The binder covers a helical surface of a putative Fis-like DNA-binding protein from Pseudomonadota. Leucine, valine and isoleucine side chains make much of this surface nonpolar, with polar and charged residues among and around them. Nothing here has been tested in an assay: all structures and effects on binding are a model's predictions.

Target sequence: MSVQDIQNPDQKDNNHGTTTTQEISQLSHAVKHSIRRYLYELDGAHPNDMYELVLRQVEQPLFEAILEHTKGNQSRAAELLGLNRGTLRKKLRSYNLHK

Starting design, a 77-residue helical minibinder: DSEEEEEEELEEIRRIIRNAKRAAKEAKRRGDPKATFLILLRAITTAALAALFASPKIVKKIVKLVQDAIEDVENDD

Predicted structure:
Amino acid sequence: MSVQDIQNPDQKDNNHGTTTTQEISQLSHAVKHSIRRYLYELDGAHPNDMYELVLRQVEQPLFEAILEHTKGNQSRAAELLGLNRGTLRKKLRSYNLHK
Amino acid sequence: DSEEEEEEELEEIRRIIRNAKRAAKEAKRRGDPKATFLILLRAITTAALAALFASPKIVKKIVKLVQDAIEDVENDD
């Protein structure tokens, strides 16, 4: 609790001049902007699948690259990803990336 | 060796973003905001994953490619 130091608004993480951190956060802003734009285009329509729509755009290329790296070894892929093996198998099945 | 691999990765990202830009413009013209969104989102996240392991010089180039592509699609008539 004490180290929250919550209150250093004038000392953002990027005020240390780390260009890479600052530049990567702009890609995060691009994601947020795209989501805002999509919600605006829906004009009050009620999406109920946004979490999965967004998550799939990241998970699929991540899993493809990790599986290539481990030559299809799902146990090792799960270890590298920090996921339970059962969780990973379920996700791979949903992307048709299982054997 | 390492520098040549970086340039190859950047060129692949350029190609991915160029193709995404073209496809997103087409989706926008046919009035398909969901397709426009998903196409741009996939390109942005692919670029972000590439940037996690790129040198600061390459990260700057990737960010600019993404920003320019989004602006180009959104300004498309």
């Amino acid at each position: 609790m004490s180290v929250q130091d919550i209150q250093n608004p004038d000392q953002k993480d990027n005020n240390h001049g780390t260009t890479t951190t600052q530049e990567i956060s702009q890609l995060s802003h691009a994601v947020k902007h795209s989501i805002r734009r999509y919600l605006y285009e829906l004009d009050g329509a009620h999406p109920n699948d946004m979490y999965e729509l967004v998550l799939r755009q990241v998970e699929q290329p991540l899993f493809e690259a990790i599986l290539e790296h481990t030559k299809g070894n799902q146990s090792r892929a799960a270890e590298l990803l920090g996921l339970n093996r059962g969780t990973l198998r379920k996700k791979l099945r949903s992307y048709n990336l299982h054997k | 060796d390492s520098e040549e691999e970086e340039e190859e990765e950047l060129e692949e990202i350029r190609r991915i973003i160029r193709n995404a830009k073209r496809a997103a413009k087409e989706a926008k013209r046919r009035g398909d905001p969901k397709a426009t969104f998903l196409i741009l989102l996939r390109a942005i996240t692919t670029a972000a994953l590439a940037a996690l392991f790129a040198s600061p010089k390459i990260v700057k180039k990737i960010v600019k490619l993404v920003q320019d592509a989004i602006e180009d699609v959104e300004n498309d008539d």

Each mutant is made from the running best and compared with it. Target residues are always identified as such, and all other residues belong to the binder.

Mutant 1 makes the swap A47G in helix 2. The starting design cannot be placed reliably on the target, so A47 has no assignable contacts. Computed binding is about unchanged. The mutant's placement is just as uncertain, and the swap is not kept.

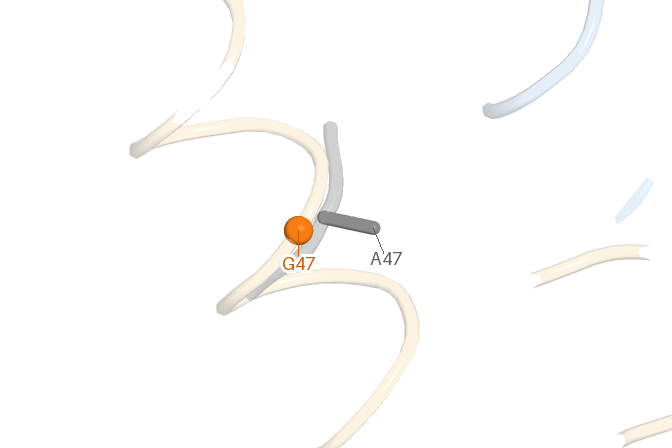
The A47G site, with no target residue near enough to draw; close-ups show the old side chain in gray, the new one in orange and target residues in blue. Each close-up shows one of several predicted models, with close polar atoms joined by dashes; the text goes by what most predictions agree on, which may be fewer bonds.

Mutant 2 combines A51S in helix 2 with E74W in helix 3, where neither original residue has a known partner. The pair is predicted to weaken binding. No dependable complex emerges, so contacts cannot explain the loss.

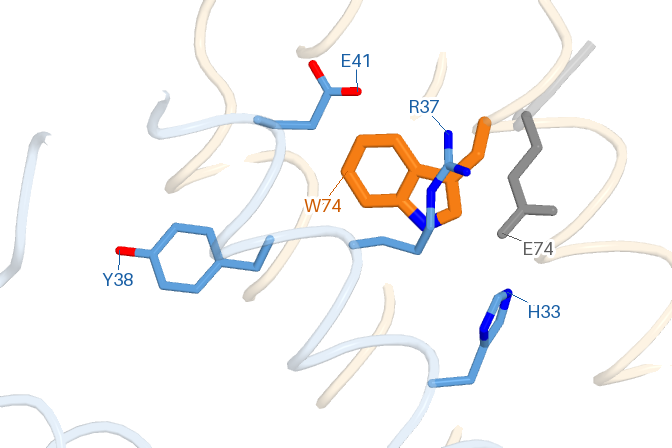
E74W with target H33, R37, Y38 and E41.

Mutant 3 carries F37L, R42V and I44T, all in helix 2 and all without established contacts. Computed binding goes down. The helix gives up an aromatic ring, a positive charge and a nonpolar isoleucine, but with the binding mode unresolved, none can be singled out.

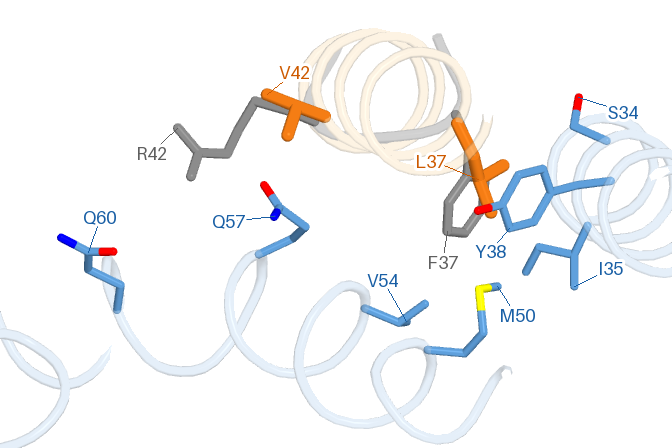
F37L and R42V with target S34, I35, Y38, M50, V54, Q57 and Q60.

Mutant 4 introduces R42I and A48G in helix 2 and K60G in helix 3, again at positions with undefined contacts. These swaps are predicted to weaken binding. The binder still finds no settled position. Glycine tends to destabilize helices, which may contribute.

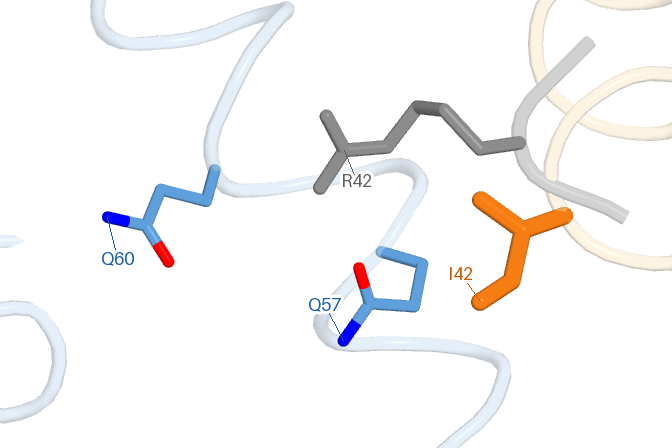
R42I beside target Q57 and Q60.

Mutant 5 has only Q67L, replacing a helix 3 glutamine that has no known partner. Computed binding stays about level. The added nonpolar side chain does not by itself define a complex, and the starting design remains the running best.

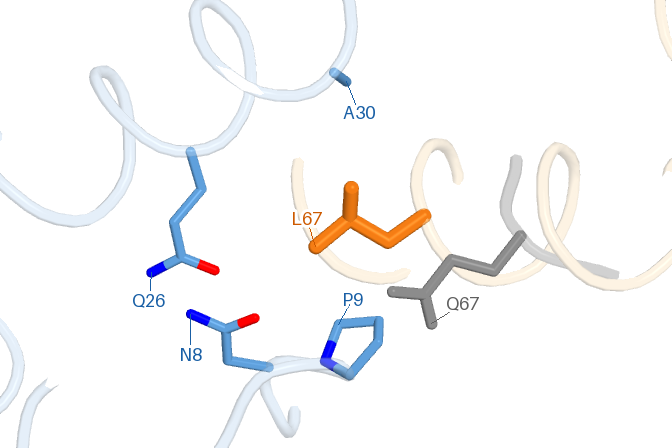
Q67L with target N8, P9, Q26 and A30.

Mutant 6 joins Q67L to T45A and L49I in helix 2, with no contacts assignable to any of the old residues. Computed binding goes up, and this mutant becomes the running best. The binder now takes a defined position: A45 rests against target V58, I49 against target P61 and L62, and L67 against target Q26. A small alanine and a branched isoleucine plausibly fit the nonpolar stretch they face. Q67L did little alone, which suggests that at least one helix 2 swap is needed, though their shares are unknown.

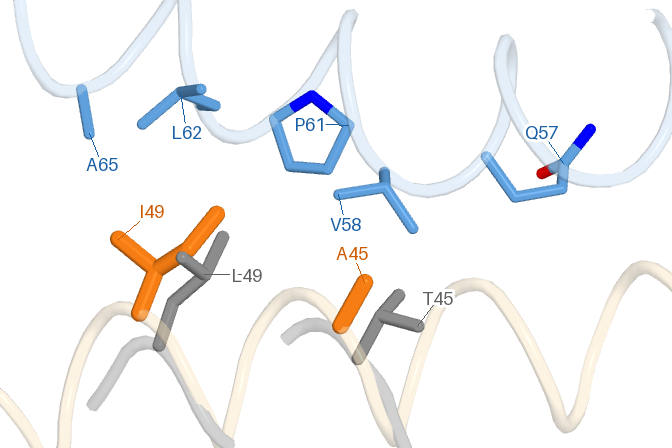
T45A and L49I with target Q57, V58, P61, L62 and A65.

Mutant 7 makes I13L and E26R in helix 1 and V59T in helix 3. I13 and E26 have no lasting contact with the target, while V59 touches target T20. The combination is predicted to weaken binding. The defined binding mode disappears. A hydroxyl at position 59 may be unwelcome at the interface, or the helix 1 swaps may disturb the binder itself.

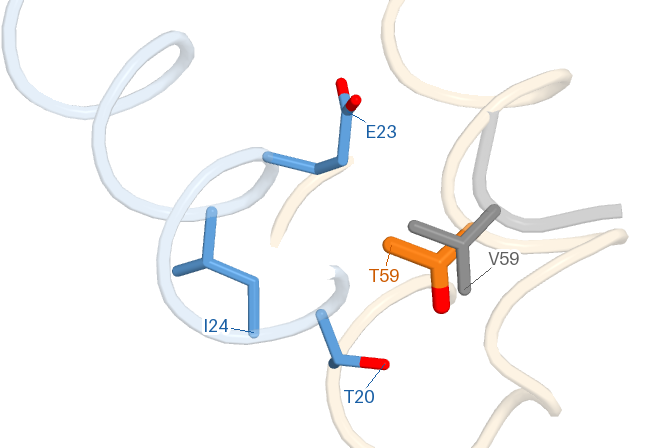
V59T with target T20, E23 and I24.

Mutant 8 repeats A47G, now in a design where A47 grazes target L27. The swap is predicted to strengthen binding and is carried forward. G47 also only grazes target L27, but V66 in helix 3 now lies against that leucine. Removing a methyl group may let helices 2 and 3 settle around it. The same swap made no clear difference in mutant 1, so its value seems to depend on an interface already being in place.

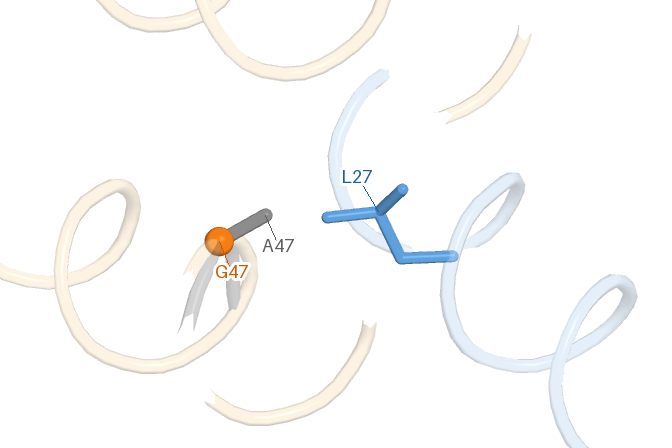
A47G next to target L27.

Mutant 9 pairs L41I with A51L in helix 2. L41 contacts target V31, V54 and Q57, and A51 only just reaches target I24. Computed binding goes up, and both swaps enter the running best. I41 keeps target V31 and Q57, F37 takes over target V54, and L51 meets target E23 and I24. V59 shifts from target T20 to target E23, while R42 loses its contact with target P61 and L67 its contact with target Q26. The longer side chain at 51 may fill a gap as the new shape at 41 rearranges the nonpolar contacts, but this mutant does not separate the two.

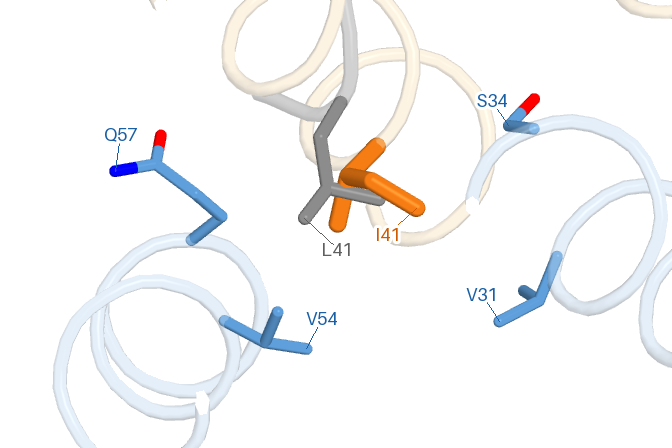
L41I with target V31, S34, V54 and Q57.

Mutant 10 is the single reversal I41L, at a residue that touches target V31 and Q57. Computed binding goes down. Leucine regains target V54, and R42 again reaches target P61, so more contacts need not mean a better fit. The comparison isolates a preference for isoleucine, perhaps because branching close to the backbone better matches the surface around target V31.

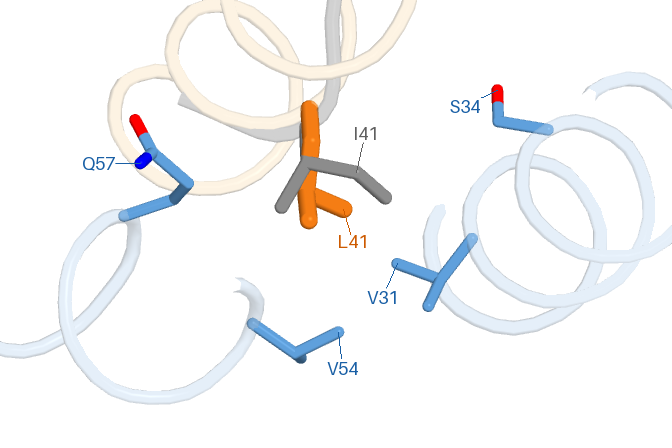
I41L with target V31, S34, V54 and Q57.

Mutant 11 carries R42H and F53N in helix 2. R42 hydrogen-bonds to target Q57 and Q60 and lies along the former, and F53 leans on target H69. The pair is predicted to weaken binding greatly. The binder can no longer be placed with confidence. Histidine probably lacks the reach to bridge the glutamines, and asparagine offers no ring to the target histidine; either loss could dominate.

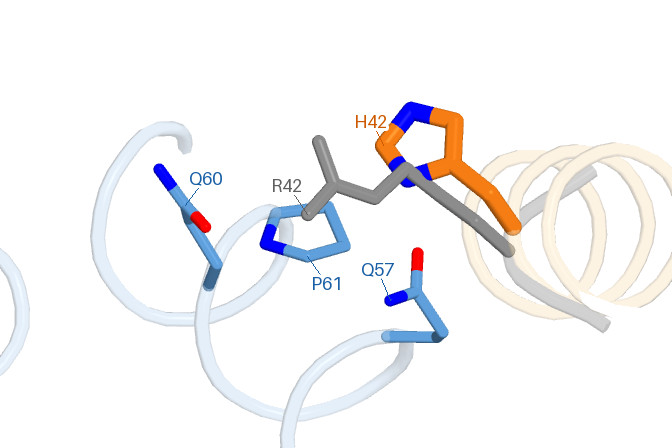
R42H with target Q57, Q60 and P61.

Mutant 12 makes I58T in helix 3, at a residue with no persistent target contact. Computed binding goes down sharply. T58 does not engage the target either, yet I44 loses target L27 and L51 loses target E23. These indirect effects suggest that I58 supports the binder's own fold, and that a smaller, polar residue lets the interface helices slip.

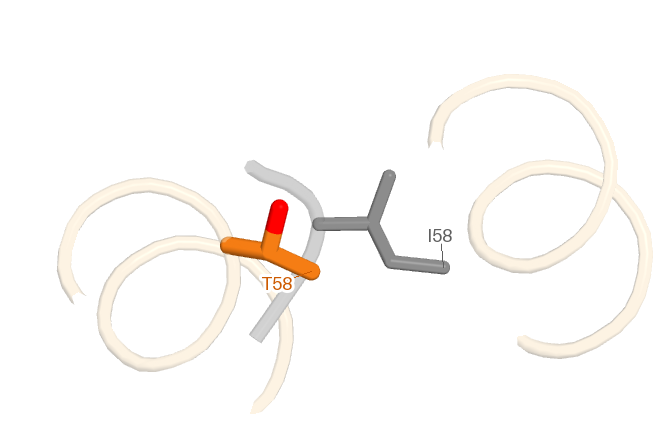
The I58T site, with no target residue near enough to draw.

Mutant 13 tests I44T alone. I44, in helix 2, sits against target L27, A30 and V31. The swap is predicted to weaken binding. T44 keeps target L27 and V31 but loses target A30, and new contacts from I41 to target S34 and from A48 to target L27 do not compensate. Threonine likely covers this nonpolar patch less fully and brings a hydroxyl that is costly to bury.

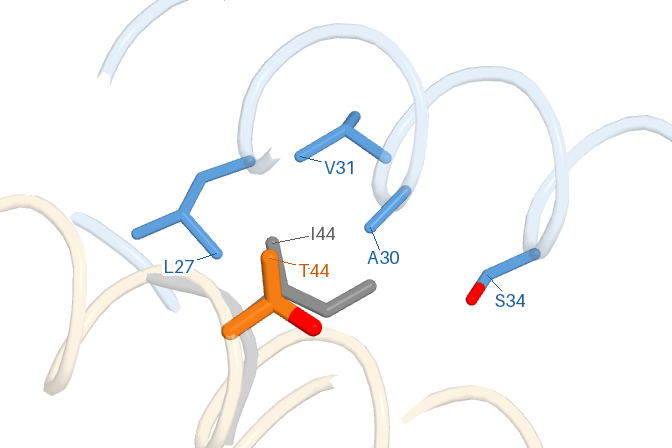
I44T with target L27, A30, V31 and S34.

Mutant 14 combines G47A and A48V in helix 2 with K61N in helix 3. G47 and A48 both brush target L27, and K61 has no regular partner on the target. Computed binding goes down. V48 makes fuller contact with target L27, while A47 stays marginal and N61 stays clear. Added bulk may crowd the target leucine, in line with mutant 8, although undoing A47G could account for the loss by itself.

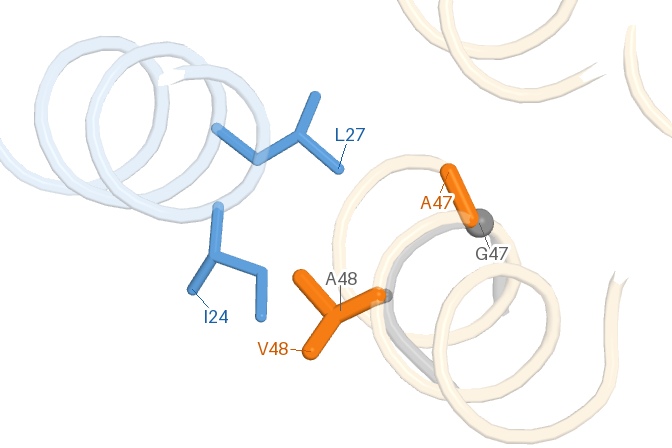
A48V and G47A with target I24 and L27.

Mutant 15 reverses a charge in helix 1 with E12K. E12 makes no sustained contact with the target. The swap is predicted to strengthen binding and joins the running best. K12 forms a salt bridge with target E68. The likely benefit is electrostatic, since a positive side chain replaces a negative one within reach of an acidic target residue.

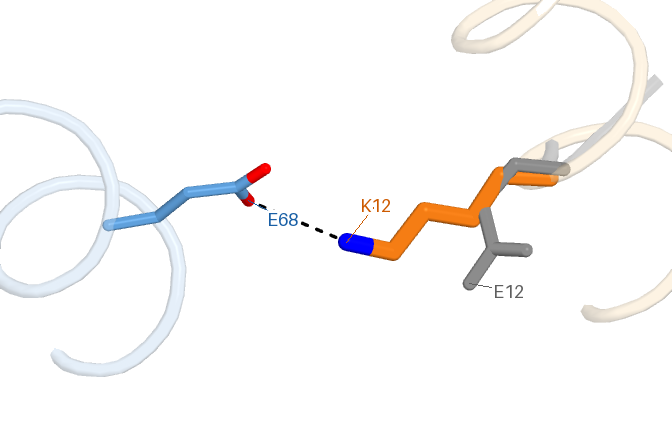
E12K and target E68.

Mutant 16 makes A45I in helix 2, where alanine rests against target V58. Computed binding goes down by a large margin. I45 touches the same valine, and L51 gains target L27, so the contacts alone do not explain the drop. The helices probably approach too closely here for a branched side chain, which would also fit the uncertain placement of the designs carrying T45.

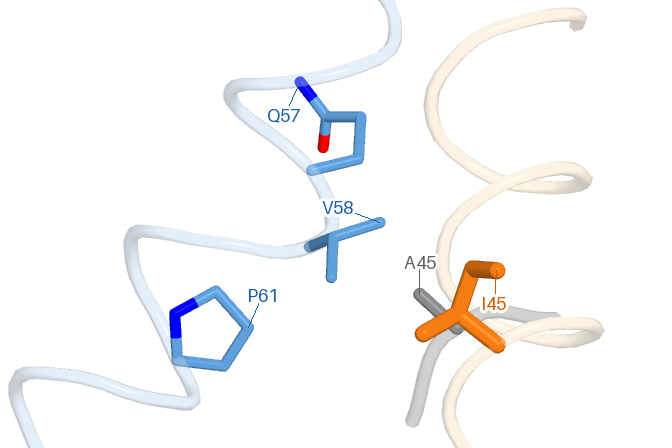
A45I with target Q57, V58 and P61.

Mutant 17 carries K60L in helix 3, replacing a lysine that lies against target E23. This swap is predicted to weaken binding. L60 retains target E23 and adds target T19. Although K60 forms no salt bridge in the model, its positive charge may suit the neighboring glutamate better than a nonpolar side chain does.

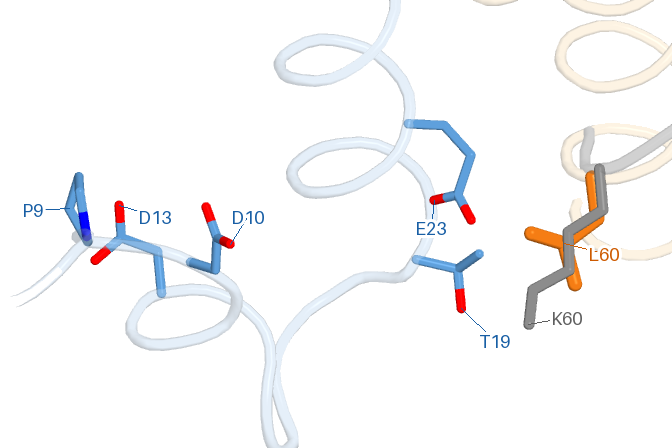
K60L with target P9, D10, D13, T19 and E23.

Mutant 18 makes V59I at the adjacent position, which also touches target E23. Computed binding is essentially the same, and the running best keeps valine. I59 has the same partner, so its extra carbon appears to be tolerated without adding anything.

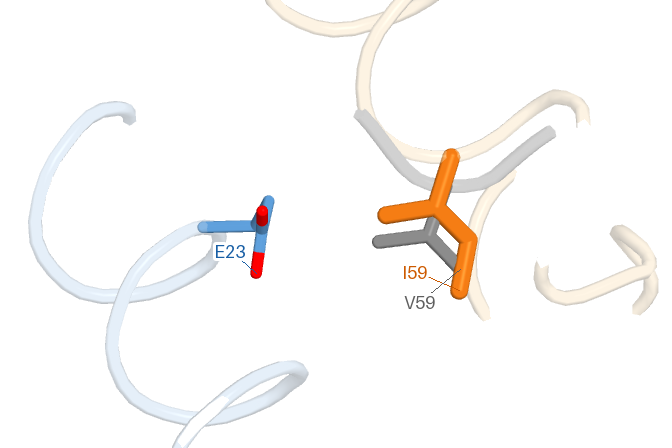
V59I beside target E23.

Mutant 19 combines K12A and L51A. K12 holds the salt bridge to target E68, and L51 at this stage only skims target E23, I24 and L27. Together the swaps are predicted to weaken binding greatly. The salt bridge is gone, A51 contacts target I24, F53 leaves target H69, and V59 moves from target E23 back to target T20. The missing charge probably explains part of the loss. The other shifts suggest that L51 helps position the binder, but its effect is not isolated.

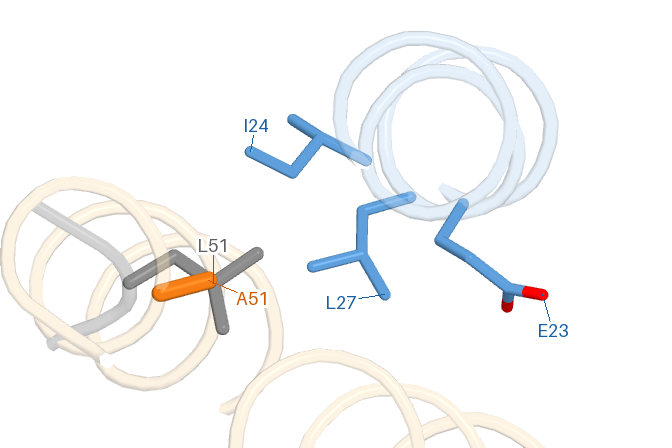
L51A with target E23, I24 and L27.

The best design overall is mutant 15, which carries E12K, L41I, T45A, A47G, L49I, A51L and Q67L. Its computed binding is far stronger than that of the starting design, and its interface is predicted with confidence.

Final sequence: DSEEEEEEELEKIRRIIRNAKRAAKEAKRRGDPKATFLILIRAIATGAIALLFASPKIVKKIVKLVLDAIEDVENDD

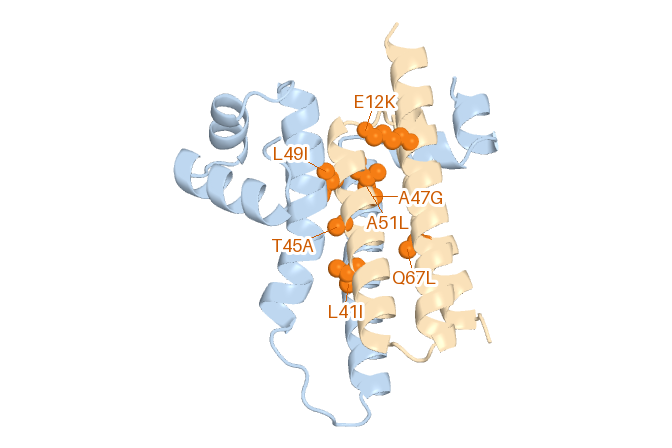
The whole final complex, with the target in pale blue, the binder in pale orange and the side chains that differ from the start as orange spheres.

Against this target, the predictions favor a largely nonpolar face on helix 2, with side-chain size matched to each position. Isoleucine is preferred to leucine at 41 and to threonine at 44, which between them cover target L27, A30 and V31. Small residues are preferred at 45, where alanine meets target V58, and at 47, where glycine lies near target L27. F37 spreads over target S34, I35, Y38, M50 and V54, I49 meets target P61 and L62, and F53 meets target H69. In helix 3, V63, V66 and L67 cover the region of target Q26 and L27. These residues and L51 are part of the favored design, though their individual contributions are not established.

Around this center, the predictions favor complementary polar groups, including lysine at 12 for target E68 and at 60 near target E23. In the final model, R42 also hydrogen-bonds to target Q57 and Q60, and E74 pairs with target H33 and R37. Every mutant that replaces R42 or E74 has lower computed binding, although each carries other swaps too. Position 59 accepts valine or isoleucine. The changes to avoid, by these predictions, are bulk at 45 and probably around 47 and 48, loss of the lysines at 12 and 60, and a small polar side chain at 44 or at 58, a position that matters without touching the target.